Client: The target is a group II intron maturase-specific domain-containing protein from Pseudomonadota.

Target sequence: MARRRLTVNTRKSAVDRPWKRSFLGFTVSRNEARLKVAEKAIDKLKAEVRELTRRTRGYRLVDVVVELREDLLGWKAYFGVAEVLSPLRDVDKWIRRKLRCYQWKQWGRAGYRELRRRGVTVREAWNLSKSAHGPWRLSKTPALTLALPARYFSGLGLPSLAAR

Starting binder: MEEALIDAAIEGLTEEELEVLDKIYRFMQEVMANSKYDPEFEEARKRYRRIMRKFRRLLREAAA

All structures and binding effects here are computed predictions, not measurements.

Binder L13 and Q29 hydrogen-bond to target K12 and K44 respectively; E19 has no steady partner. Would you estimate that L13D/E19L/Q29W strengthens, weakens or preserves binding?

Consultant: Weakens it greatly, by this estimate. No reliable binding mode emerges, so contacts cannot identify the responsible mutation.

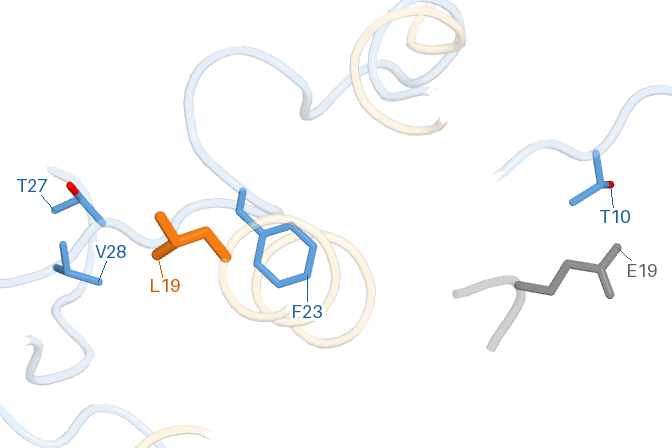
E19L overlaid on the parent's pose near target T10, F23, T27 and V28, with the old side chain gray, the new orange and the target blue. In every panel, a dashed line is a polar contact in that particular model; a bond that most other predictions lack is treated as absent in the text.

Client: Binder L13 bonds to target K12, M32 touches G74, and R56 meets L35, V81 and E83. Say whether L13Y/M32S/R56M raises predicted binding.

Consultant: It doesn't; it lowers it sharply. The variant cannot be placed confidently, perhaps because it gives up both packing and polar contacts.

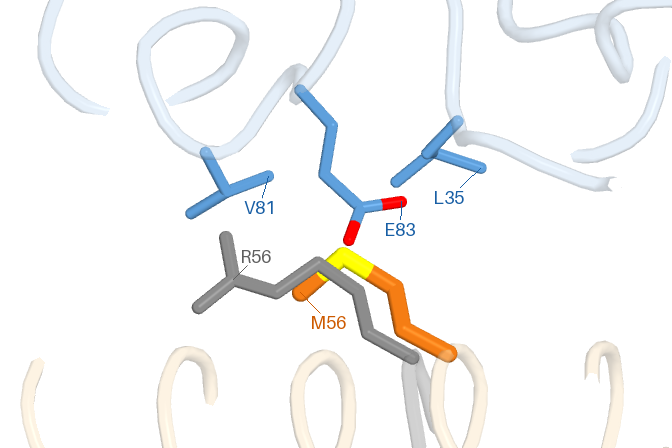
R56M beside target L35, V81 and E83.

Client: Consider E2F/E15W/M52Y. Binder E2 touches target V28, E15 pairs with R17, and M52 contacts F26 and V81. Does predicted binding rise, fall or hold?

Consultant: It falls. Binder F2 spreads over target residues including W19 and V28, W15 meets N9 and T10, and Y52 bonds to V81's backbone. These may not repay the lost salt bridge and F26 contact.

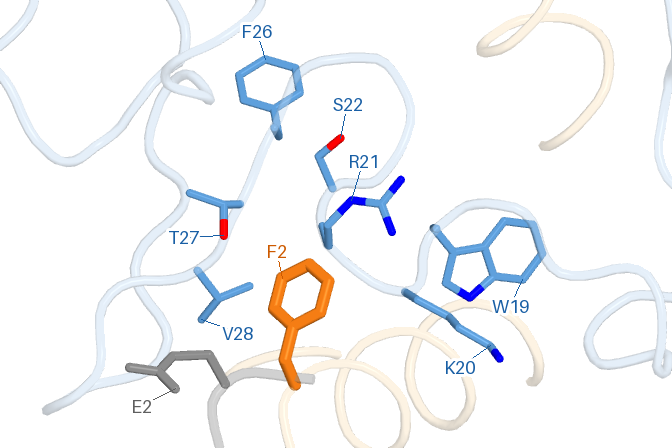
E2F among target W19, K20, R21, S22 and V28.

Client: In binder helix 3, R45 grazes target A77, while R56 touches L35 and E83 and bonds to V81's backbone. What is your estimate for R45M/R56K?

Consultant: Stronger binding, by this estimate, making this the parent sequence. Binder M45 settles against target A77, and K56 keeps arginine's contacts. Methionine plausibly suits that small nonpolar surface, though neither mutation is isolated.

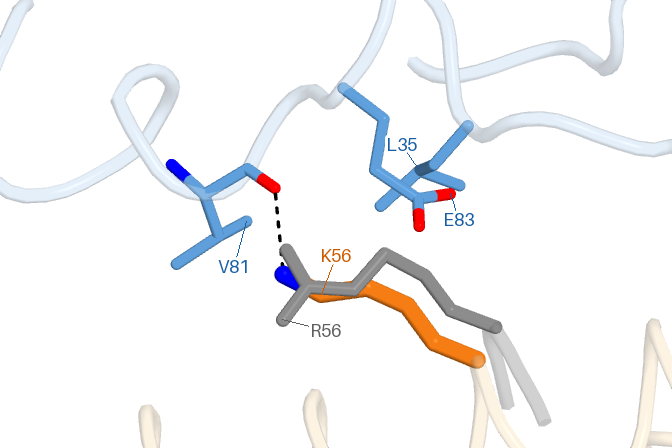
R56K beside target L35, V81 and E83.

Client: Binder E11 now lacks steady contacts, A33 skims target E70 and D71, and K56 meets L35, V81 and E83. Does E11D/A33L/K56H raise predicted binding?

Consultant: It doesn't; it lowers it. Binder H56 keeps those partners, D11 finds none, and L33 reaches target L45, E48, D71 and W75. The binder shifts, possibly at the expense of its packing against target aromatics.

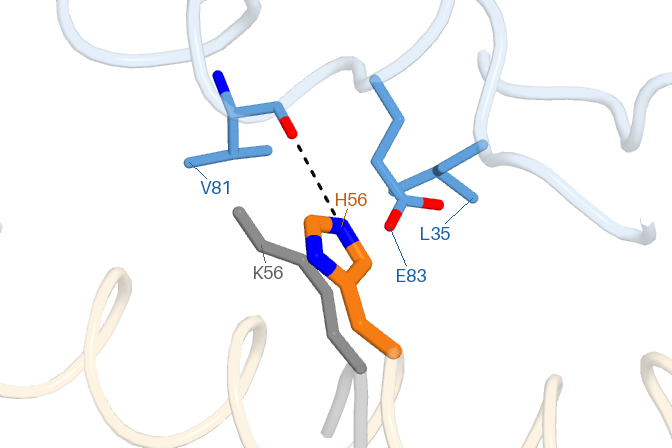
K56H beside target L35, V81 and E83.

Client: Consider E3R/L18Q/A33G. Binder E3 is unengaged, L18 brushes target F23, and A33 skims E70 and D71. Does it raise, lower or preserve predicted binding?

Consultant: Roughly preserves it, so the parent sequence stays. Binder R3 touches target F23, Q18 hydrogen-bonds to R17 and K20, and G33 remains peripheral. Lost aromatic contacts elsewhere may offset the gains.

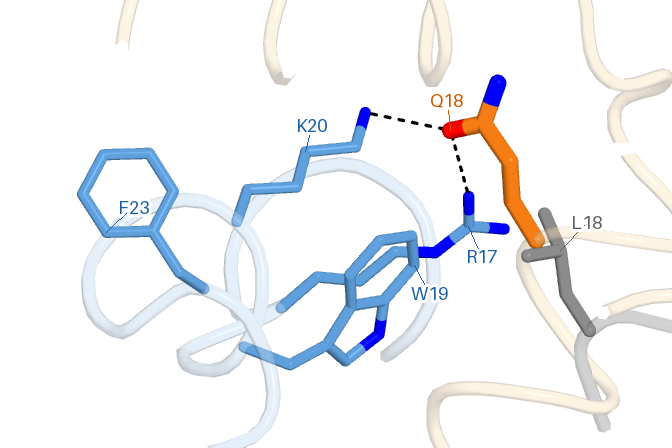
L18Q with target R17, W19, K20 and F23.

Client: Could you estimate E3R/L18Q alone, again replacing the unengaged glutamate and the leucine near target F23?

Consultant: It weakens binding, by this estimate. Binder Q18 makes the same bonds, and R3 bonds to the backbone of target K20 and R21. A33G apparently compensates in the previous variant, though its contacts don't explain how.

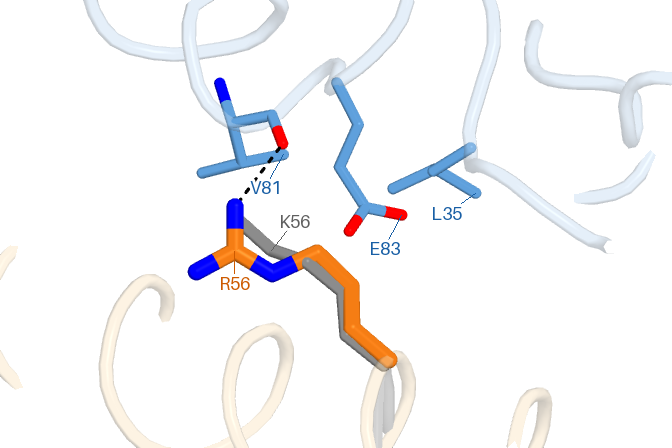
K56R beside target L35, V81 and E83.

Client: That comparison runs ahead of a variant that falls between the two, R26E/S35A/K56R. Binder R26 is unengaged, S35 grazes target E70, and K56 meets L35, V81 and E83. Does it raise predicted binding?

Consultant: It doesn't; it lowers it. Binder R56 keeps lysine's partners, E26 has none, and A35 remains peripheral, so local contacts explain little. Both this variant and E3R/L18Q lose binder L21's contact with target F23 and Y25's with Y78, which may contribute.

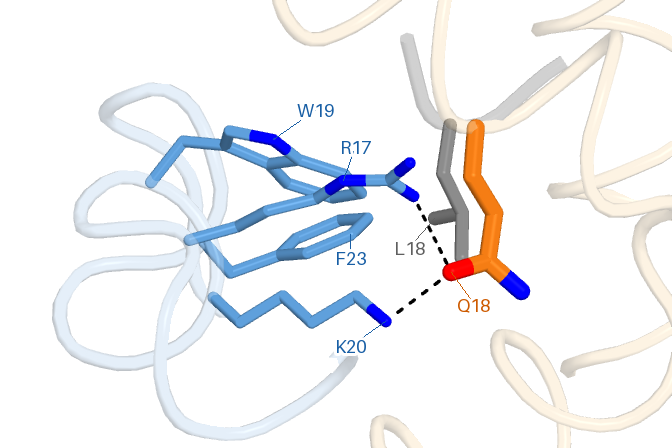
L18Q in E3R/L18Q, with target R17, W19, K20 and F23.

Client: Consider L18Q/R26E in binder helix 2, where L18 brushes target F23 and R26 has no partner. Does predicted binding rise, fall or hold?

Consultant: It falls. Neither new residue engages the target steadily, and binder Q29 loses a backbone hydrogen bond with target K44. The cause is unclear.

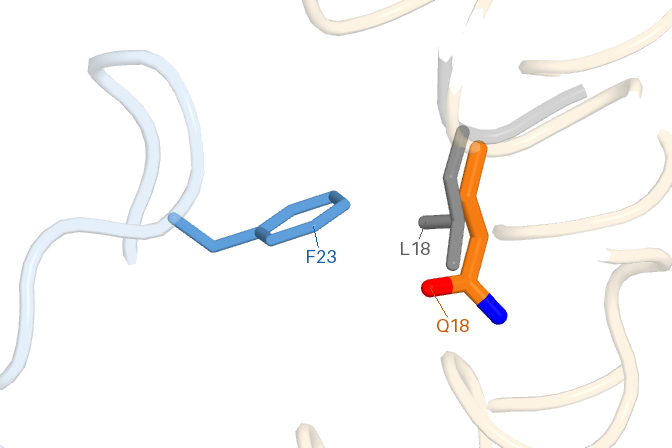
L18Q near target F23.

Client: Binder E3, F27 and F41, one per helix, all lack steady target contacts. What is your best estimate for E3R/F27L/F41Y?

Consultant: Stronger binding, by this estimate, and this becomes the parent sequence. Binder Y41 rests on target G74 and hydrogen-bonds to its backbone, R3 grazes K20, and L27 stays unengaged. Glycine leaves its backbone accessible to tyrosine's hydroxyl, a plausible explanation, although three mutations arrive together.

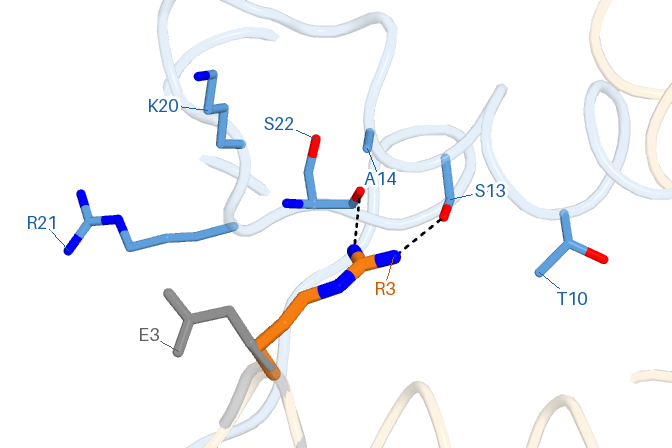
E3R near target T10, S13, A14, K20, R21 and S22.

Client: Binder Y41 now holds target G74, K56 meets L35, V81 and E83, and R26 is free. Say whether R26E/Y41F/K56R raises predicted binding.

Consultant: It doesn't; it lowers it greatly. Binder F41 loses target G74, E26 stays free, and R56 keeps its partners but approaches target R164. The missing hydroxyl and charge repulsion could both matter.

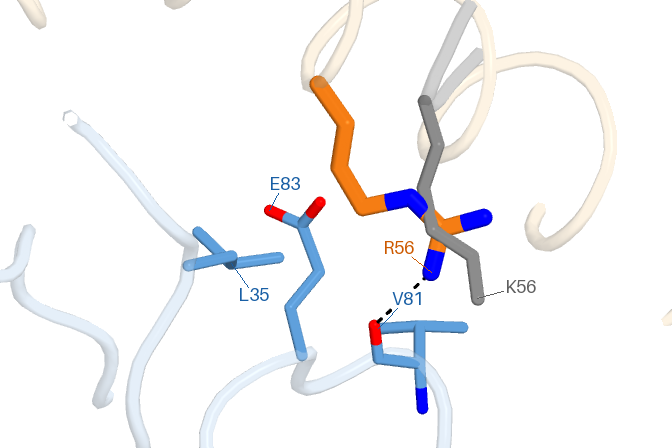
K56R beside target L35, V81 and E83.

Client: Consider F55M/K56L. Binder F55 lies against target F23 and L35, and K56 bonds to V81's backbone. Does it raise, lower or preserve predicted binding?

Consultant: Lowers it. Binder M55 retains only target F23, while L56 touches L35 and E83 without the hydrogen bond. This patch seems to prefer a broad ring beside a hydrogen-bond donor.

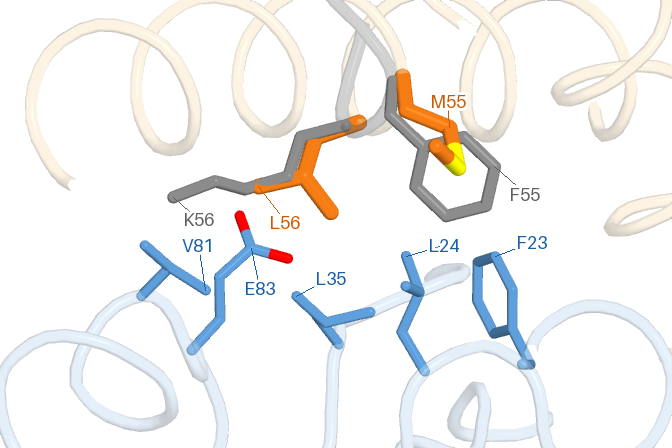
F55M/K56L with target F23, L24, L35, V81 and E83.

Client: Binder loop residue Y37 covers target L73 and G74; K56 meets L35, V81 and E83. Could you estimate the effect of Y37Q/K56R?

Consultant: Much weaker binding, by this estimate. Binder Q37 makes no lasting contact, while R56 keeps lysine's. Losing the ring probably hurts, but every variant restoring R56 also fares worse, so the blame is uncertain.

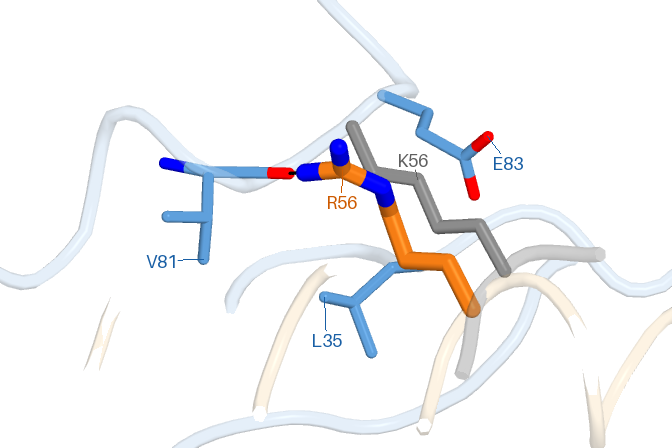
K56R with target L35, V81 and E83.

Client: Binder E15 touches target L6, and L59 touches V28. Does E15D/L59H raise predicted binding?

Consultant: It doesn't; it lowers it sharply. The binder's shorter D15 disengages, while H59 keeps target V28 and adds a bond to A33's backbone. Packing against target F23 and F26 is lost elsewhere, perhaps outweighing that bond.

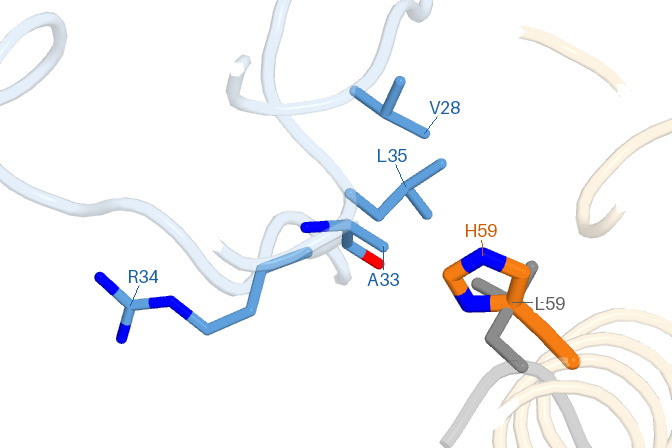
L59H beside target V28, A33, R34 and L35.

Client: Consider L18E/Y37K/Y48F. Binder L18 skims target T10 and F23, Y37 covers L73 and G74, and Y48 bonds to Y78's backbone. Does predicted binding rise, fall or hold?

Consultant: It falls steeply, although binder E18 forms salt bridges with target K12, R17 and K20. Binder K37 disengages, and F48 still packs but cannot make the hydrogen bond. The two tyrosines may be worth more than the new charge pairs.

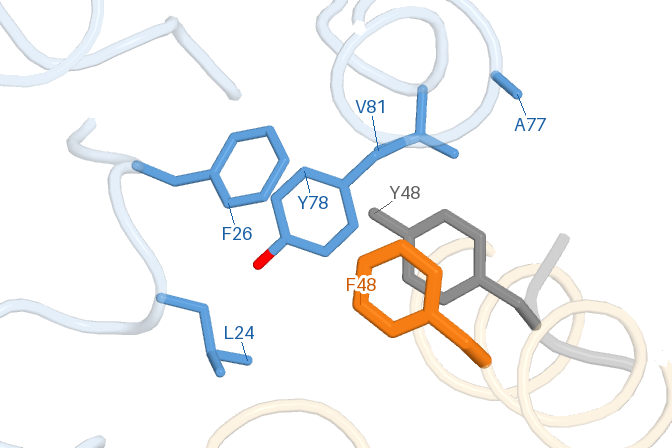
Y48F among target L24, F26, A77, Y78 and V81.

Client: Binder L18 skims target T10 and F23, L21 lies against F23 and L24, and L59 touches V28. What is your estimate for L18V/L21D/L59G?

Consultant: Far weaker binding, by this estimate, with no dependable arrangement of the complex. Aspartate probably suits that nonpolar patch poorly, and glycine removes packing and may loosen the helix.

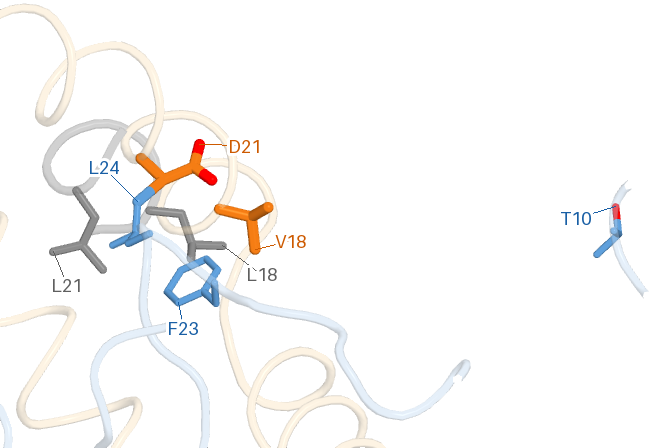
L18V/L21D near target T10, F23 and L24.

Client: Which design comes out best overall?

Consultant: The one carrying E3R/F27L/F41Y/R45M/R56K, predicted to bind far better than the start, with a confidently modelled interface.

Final binder: MERALIDAAIEGLTEEELEVLDKIYRLMQEVMANSKYDPEYEEAMKRYRRIMRKFKRLLREAAA

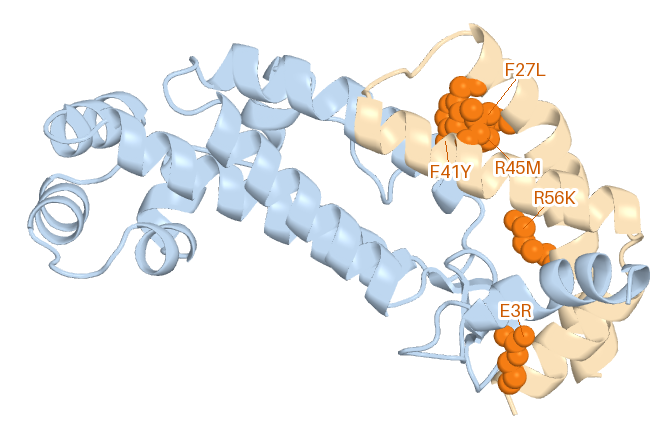
The final complex, with the target pale blue, the binder pale orange and mutated side chains as orange spheres.

Client: What does this target want from a binder?

Consultant: The predictions favor a broad nonpolar face. Binder I6, I10, L21 and F55 gather around target F23; I24, Y25 and M28 meet Y78; and M45, M52 and L59 cover A77, F26 and V28 respectively.

They also favor a ring at binder position 37 and donors that reach the target backbone: binder Y41 to G74, Y48 to Y78 and K56 to V81. Binder R60 adds a salt bridge to target E83.

They disfavor variants that strip those tyrosines, replace binder K56, put charge at position 21, or trade aromatic packing for extra polar contacts around target R17 and K20. Because the mutations come in groups, these individual preferences remain inferences.